# Side-chain replacements in a nanobody against an Oscillospiraceae protein

The starting design is a 120-residue nanobody: QVQLVETGGGLVQAGGSLRLSCAASGNIFNIDAMGWFRQAPGKQRELVAAISSGGRTDYADSVKGRFTISRDNTKGSVYLQMNSLKPEDTAVYYCAAMKALYNGILRFYWGRGTQVTVSS

Its target is a putative Se/S carrier protein-like domain-containing protein from Oscillospiraceae, or possibly one domain of it: MKKTYIAMTSITYAYKAKTLFERNGIHCDVIRTPKNLGSGCGYSVAVRASSEQALALLDKHNIPHKSSYEI

This is the structural model for those sequences.
């Protein structure tokens, strides 16, 4: 099972991304961005998909994002 | 546990204003952020405004410049001033509290919701 963390530009976009992923049958949690990936004020999404799949979906729907990391 | 109670919903004509209030009670210590969600019939619930414990605000594109979220520093209460209302703002509005678990995942606590209806 692949899991990708994507740093988001804002919490409203993080939740919009969660809604998009779940609408497409992909599990997604909103998380506090880990401190080693950004500021202590940021939010990310943890997505049960490959980085390739997750980023493609965000880009298709024009949801801005920052860096990503696949596990 | 966090309990959330929304007030201030109602019927208003397009171009009008409403102010929503949310009273939080229970374990309101260490709330990461509070916000307002909305859900119209047949649509997914969306986050329209959020305010962090540090006072940073964020808005959905559809409400920027029209809605203002604010927080009472001493109460854990949150407010949504809604100006220049449009029929597309019609929805049930939910107050939410967001707490980060120790693993970082945000847990959401929800109010019961308050209906906002904007007539043309």
């Amino acid at each position: 099972m692949k899991k990708t963390y994507i740093a988001m530009t804002s919490i409203t976009y993080a939740y919009k991304a969660k809604t998009l992923f779940e609408r497409n049958g992909i599990h997604c949690d909103v998380i506090r961005t880990p401190k080693n990936l950004g500021s202590g004020c940021g939010y990310s999404v943890a997505v049960r998909a490959s980085s390739e799949q997750a980023l493609a979906l965000l880009d298709k729907h024009n949801i801005p994002h920052k860096s990503s990391y696949e596990i | 546990q966090v309990q959330l109670v929304e007030t201030g919903g109602g019927l208003v004509q397009a171009g009008g204003s409403l102010r929503l209030s949310c009273a939080a009670s229970g374990n309101i210590f260490n709330i990461d952020a509070m916000g307002w969600f909305r859900q119209a019939p047949g649509k997914q619930r969306e986050l329209v405004a959020a305010i962090s414990s540090g006072g940073r605000t964020d808005y959905a594109d559809s409400v920027k410049g029209r809605f203002t979220i604010s927080r009472d520093n001493t109460k854990g209460s949150v407010y949504l001033q809604m100006n220049s209302l449009k029929p597309e703002d019609t929805a049930v509005y939910y107050c939410a509290a967001m707490k980060a678990l120790y693993n970082g995942i945000l847990r959401f606590y929800w109010g019961r919701g308050t209906q906002v209806t904007v007539s043309s």

The nanobody's framework and CDR2 lie against a target helix, with binder Phe37, Gln44, Leu47, Asp58 and Asp61 meeting residues between target Ser10 and Arg23. CDR3 pairs with the target strand running from Asp29 to Arg32. Numbering is sequential along each chain and follows no antibody scheme. All structures and outcomes here are computed, and none is measured. The starting design is the first lead, and each step makes replacements in the current lead.

1. Asp58Tyr/Tyr59Ile replaces an aspartate that hydrogen-bonds to target Ser10 and Thr12, and a tyrosine that grazes Thr12. Is the variant predicted to hold on as well as before? No, far less well. No reliable binding position emerges, perhaps because a bulky ring cannot reproduce the aspartate's close polar contacts.

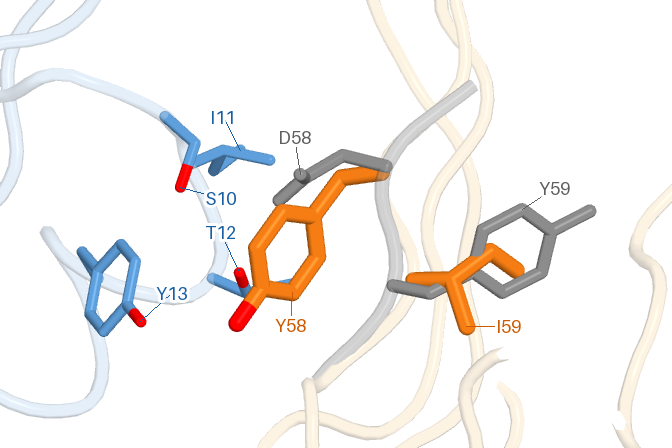
Asp58Tyr/Tyr59Ile is overlaid on the earlier pose near target Ser10 to Tyr13, with old side chains gray, new ones orange and target residues blue. Only one of the repeated predictions is pictured each time, with dashes for its possible hydrogen bonds; the text counts only contacts that most of the models share.

2. Gly104Phe/Ile105Tyr/Leu106Gln alters the CDR3 stretch that bonds to the backbone of target Val30 and Arg32. True or false: predicted binding is weaker than the current lead's? True, much weaker. The nanobody's placement becomes uncertain. Added bulk and the loss of a nonpolar leucine could each disturb the strand pairing.

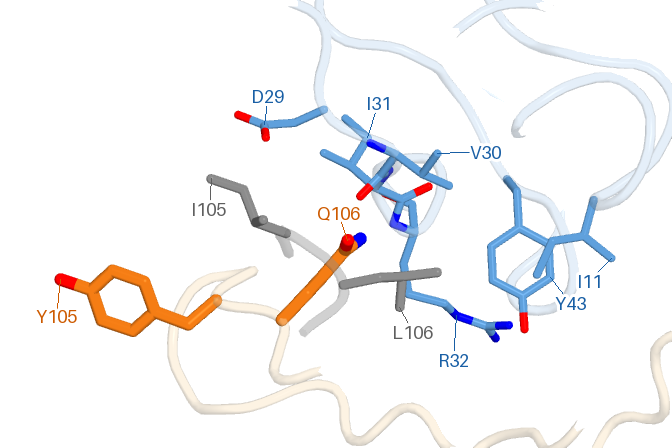
Leu106Gln and Ile105Tyr are overlaid on the earlier pose along target Asp29 to Arg32.

3. Asp32Tyr/Asp58Pro/Ile105Arg changes residues that contact target Arg32, Thr12 and Ile31, respectively. Should we expect a downgrade? Yes, a large one. New contacts cannot be assigned, but tyrosine cannot form the old salt bridge to target Arg32, and proline's side chain offers no hydrogen bonds.

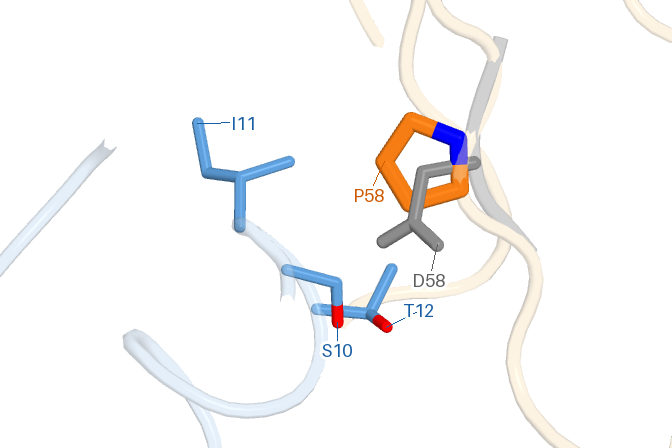
Asp58Pro is overlaid on the earlier pose beside target Ser10, Ile11 and Thr12.

4. Gly104Pro/Leu106Phe replaces the backbone partners of target Arg32 and Val30. How does predicted affinity change? It falls sharply, with no dependable bound arrangement. Proline restricts the backbone and lacks an amide hydrogen, which may hinder pairing, while phenylalanine may crowd the leucine's site.

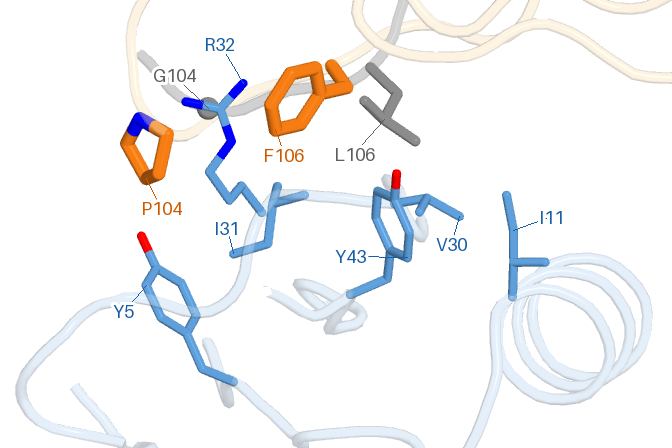
Leu106Phe and Gly104Pro appear with target Val30, Arg32 and Tyr43.

5. Asp58Glu/Tyr59Ser/Leu106Asn changes the residues beside target Thr12 and the leucine resting on target Val30 and Tyr43. Does the modelled grip stay as strong? No, it is far weaker, and the interface is unresolved. Glutamate keeps the charge but may reach too far, and asparagine may be too polar for its site.

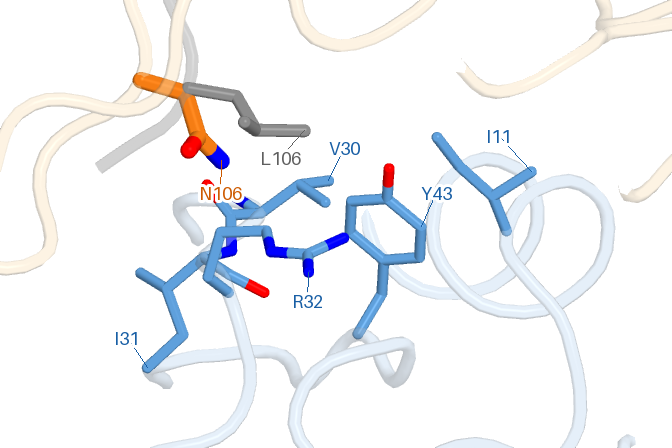
Leu106Asn is overlaid on the earlier pose near target Val30 and Tyr43.

6. Asp32Tyr/Ala33Phe/Gly104Phe puts rings in place of target Arg32's bonding partners and an alanine that just reaches target Tyr43. Is it true that predicted binding weakens? Yes, greatly. No clear docking position remains. Lost charge pairing and crowding are both plausible causes.

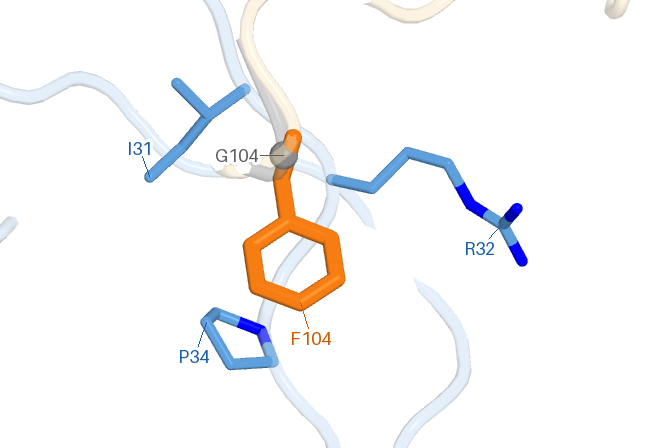
Gly104Phe appears with target Ile31, Arg32 and Pro34.

7. Ala33Glu/Tyr59Phe changes residues that only brush target Tyr43 and Thr12, respectively. Is this a predicted downgrade from the current lead? Yes, a severe one. There is no trustworthy complex to inspect, but burying a charge near target Ile11 and Tyr43 could be costly. Tyr59Phe may also contribute.

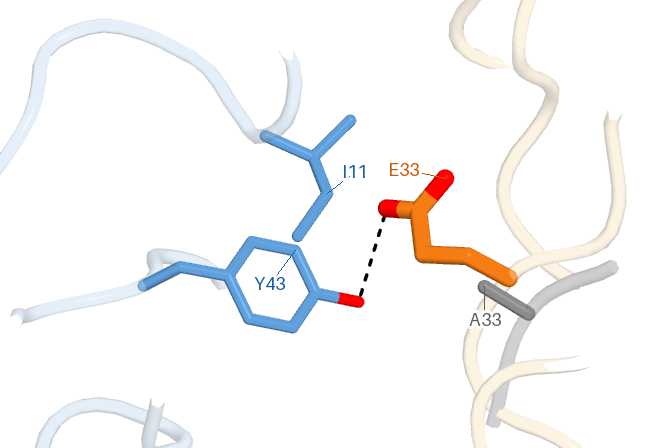
Ala33Glu appears beside target Ile11 and Tyr43.

8. Ala33Leu/Arg107Lys replaces the same alanine near target Tyr43 and an arginine with no lasting target contact. What happens to predicted affinity? It rises, and this variant becomes the current lead. Binder Leu33 now nestles against target Ile11 and Tyr43, while Lys107 makes no stable contact. Leucine probably fills a nonpolar gap, although neither replacement is tested alone.

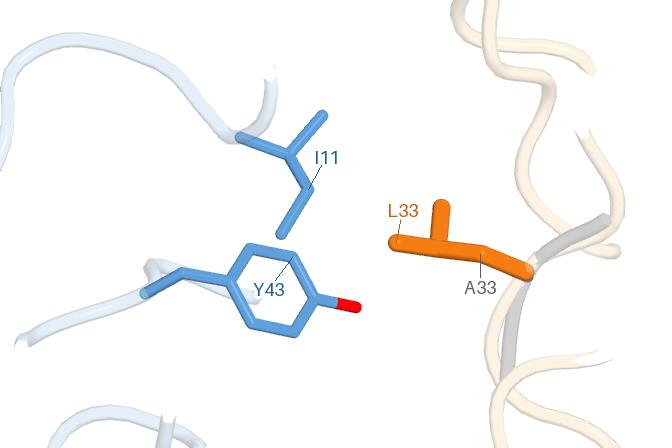
Ala33Leu appears beside target Ile11 and Tyr43.

9. Asp58Asn/Leu106Met/Phe108Tyr changes residues touching target Thr12, Val30 and Tyr15, respectively. Is the variant expected to hold on as well as the current lead? No, much less well, and it cannot be placed reliably. Each replacement is chemically modest, suggesting that exact charge or shape matters somewhere among these positions.

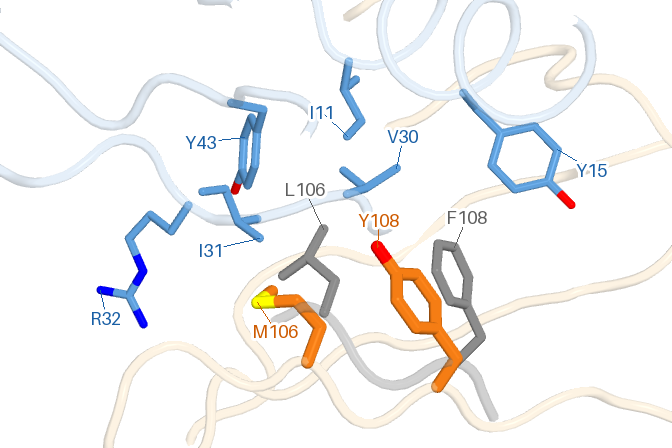
Leu106Met and Phe108Tyr are overlaid on the earlier pose near target Tyr15, Val30 and Tyr43.

10. Asp32Lys/Leu106Val replaces the salt-bridge partner of target Arg32 and the leucine against target Val30 and Tyr43. True or false: computed binding is less tight? True, by a wide margin. The bound geometry is uncertain, but lysine may repel the arginine, and valine may be too short.

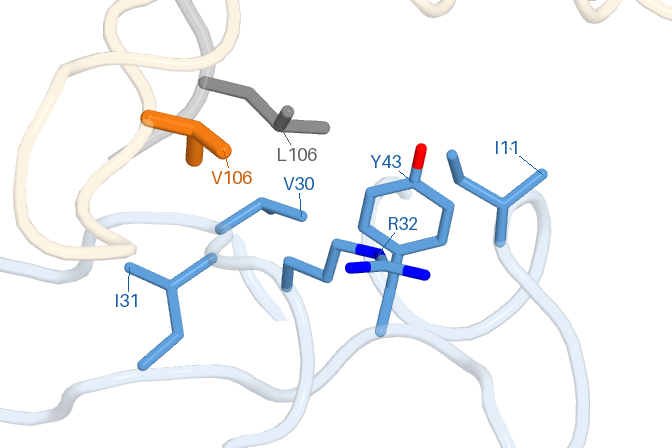
Leu106Val appears with target Ile11, Val30 and Tyr43.

11. Ile105Glu/Leu106Thr replaces the isoleucine lying over target Asp29 and Ile31 and the leucine on target Val30. Should it count as a predicted downgrade? Yes, a major one, with no settled interface. Glutamate could repel target Asp29, and both replacements give up nonpolar surface.

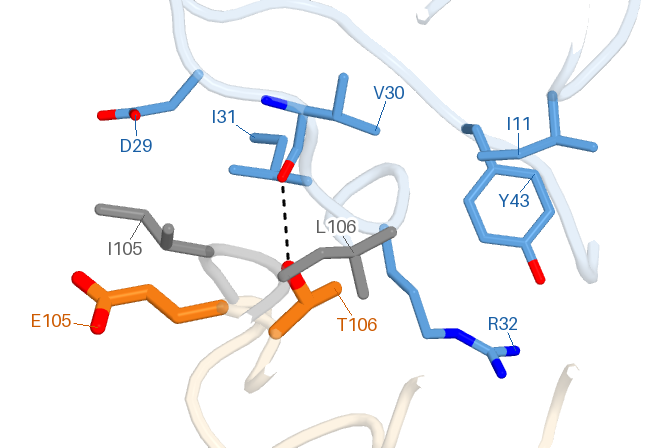
Leu106Thr and Ile105Glu appear with target Asp29 to Arg32 and Tyr43.

12. Gly104Gln/Ile105Trp changes the backbone partner of target Arg32 and the residue covering target Asp29 and Ile31. How does predicted affinity respond? It drops steeply. Binder Gln104 keeps the backbone bond and Asp58 gains a hydrogen bond to target Ser10. However, Trp105 rests only on target Asp29, and Leu106 loses its backbone bond to target Val30. The larger side chains may pry the paired strands apart.

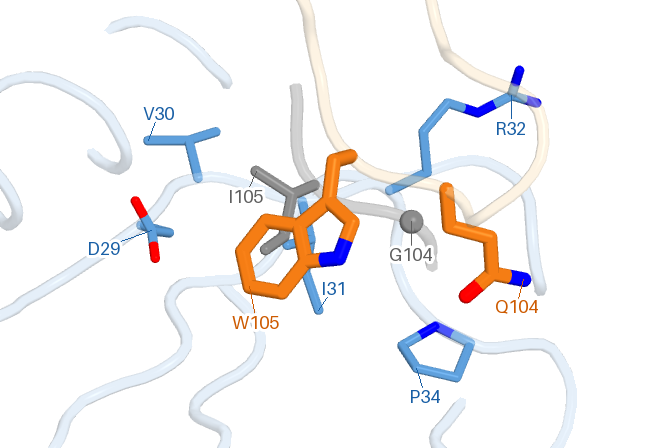
Gly104Gln/Ile105Trp appears along target Asp29 to Arg32 and Pro34.

13. Leu33Ala/Arg56Gly/Leu101Ile replaces the leucine against target Ile11 and Tyr43, plus residues without stable target contacts. Is the predicted hold as good as before? No, it is weaker. Binder Ala33 scarcely reaches target Tyr43, though Asp58 gains a hydrogen bond to the backbone of target Ile11. Lost nonpolar packing is the likeliest explanation.

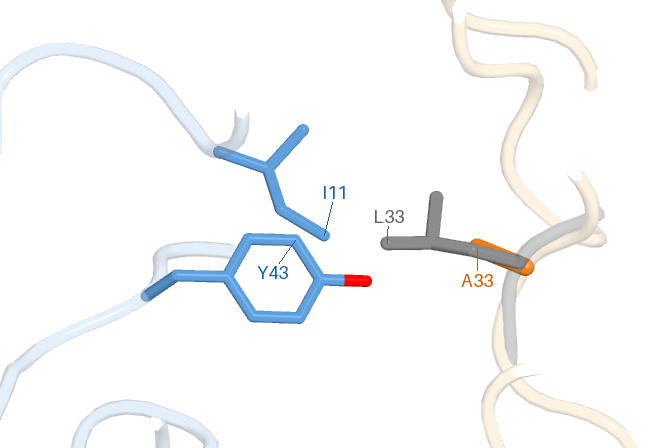
Leu33Ala appears beside target Ile11 and Tyr43.

14. Leu33Trp/Ala100Thr/Leu106His changes the leucines that meet target Tyr43 and an alanine that skims target Arg32. True or false: modelled binding loosens? True, drastically. No convincing placement emerges. Tryptophan may overfill its space, and histidine may suit a nonpolar patch poorly.

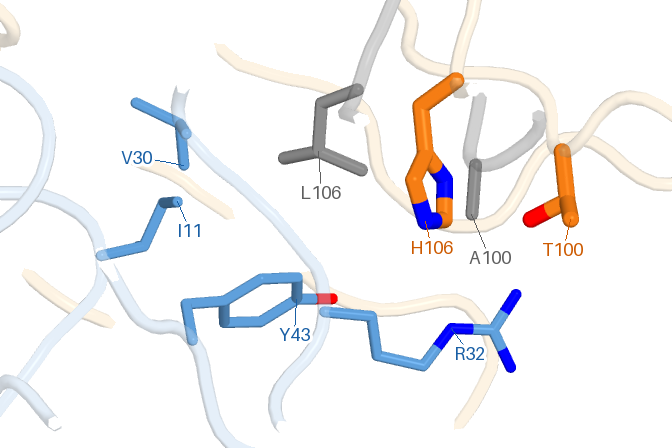
Leu106His and Ala100Thr are overlaid on the earlier pose near target Val30, Arg32 and Tyr43.

15. Asp58Gly/Gly104Pro/Ile105Ser replaces residues contacting target Thr12, Arg32 and Ile31, respectively. Does the prediction make this a downgrade? Yes, a large one, leaving the contacts undefined. The replacements plausibly weaken the hold on helix and strand at once.

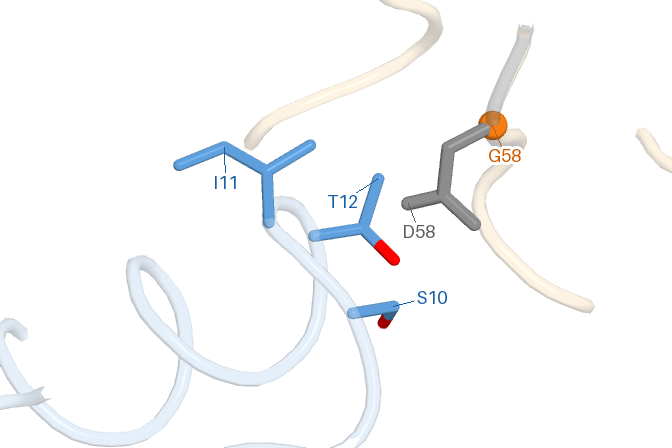
Asp58Gly is overlaid on the earlier pose beside target Ser10, Ile11 and Thr12.

16. Arg56Met/Leu106His changes an arginine with no persistent target contact and the leucine on target Val30 and Tyr43. What becomes of predicted affinity? It falls a long way, and the nanobody's position is unclear. Polar histidine is the likelier cause, since it replaces a direct contact, but it is not tested alone.

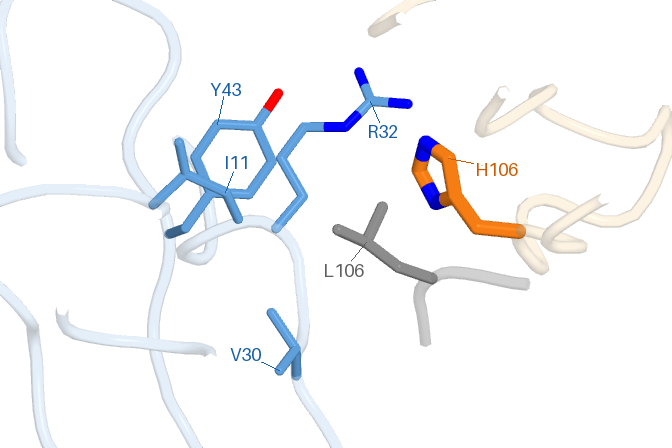
Leu106His is overlaid on the earlier pose near target Val30 and Tyr43.

17. Leu33Ala/Leu101Ile/Tyr102Arg replaces the leucine touching target Ile11 and Tyr43, along with CDR3 residues that do not consistently reach the target. Is it expected to hold on equally well? No, less well. Binder Ala33 only grazes target Tyr43, while Asp58 adds hydrogen bonds to target Ser10 and the Ile11 backbone. This echoes step 13 in pointing to Leu33's packing, though both variants also carry Leu101Ile.

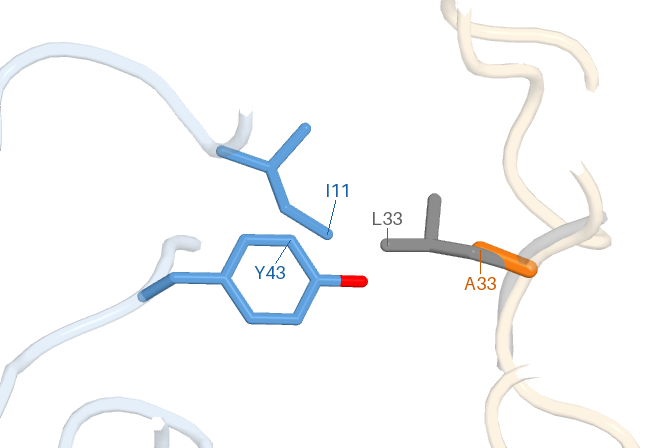
Leu33Ala is shown with target Ile11 and Tyr43.

18. Met34Ile/Ala100Pro/Asn103Gly changes residues with no regular target contact, apart from Ala100's light touch on target Arg32. True or false: predicted binding is less tight than the current lead's? False; it is tighter, and this variant takes the lead. Binder Pro100 still only brushes target Arg32, Ile34 and Gly103 form no lasting contacts, and Asp58 gains a hydrogen bond to target Ser10. That bond also appears in variants predicted to be weaker, so the contacts do not explain the gain. A change in loop shape or flexibility might.

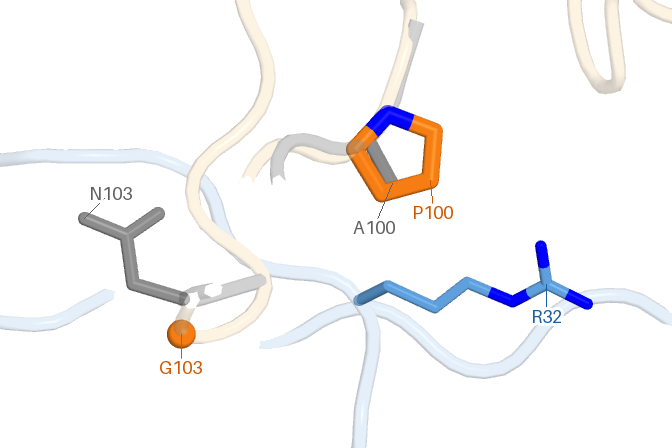
Ala100Pro and Asn103Gly appear with target Arg32.

The best design overall carries Ala33Leu/Met34Ile/Ala100Pro/Asn103Gly/Arg107Lys. Its interface is modelled with confidence, and it is predicted to bind far better than the starting design.

Its sequence is: QVQLVETGGGLVQAGGSLRLSCAASGNIFNIDLIGWFRQAPGKQRELVAAISSGGRTDYADSVKGRFTISRDNTKGSVYLQMNSLKPEDTAVYYCAAMKPLYGGILKFYWGRGTQVTVSS

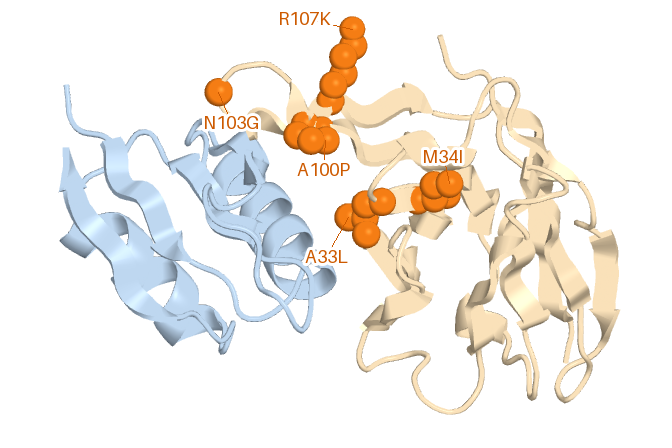
The whole final complex shows the target in pale blue and the binder in pale orange, with side chains that differ from the start as orange spheres.

Along the target strand, the predictions favor keeping binder Gly104, Ile105 and Leu106, which combine backbone pairing with aliphatic packing. They also favor short acidic side chains at binder Asp32, for the salt bridge to target Arg32, and at Asp58, for hydrogen bonds at the start of the target helix. Binder position 33 appears to suit a medium-sized nonpolar residue such as leucine, set against target Ile11 and Tyr43.

The best design also keeps nonpolar Phe37, Leu47 and Phe108 around target Tyr15, polar Gln44 at target Thr19 and Arg23, and Asp61 at target Tyr13, although of these only Phe108 is ever varied.

Every variant that replaces binder Asp32, Asp58, Gly104, Ile105 or Leu106 is predicted to be far weaker, though the replacements always come in combination. The predictions therefore favor preserving those residues, avoiding charge or large rings at position 33, and seeking gains in modest packing additions and in loop residues beside the established contacts.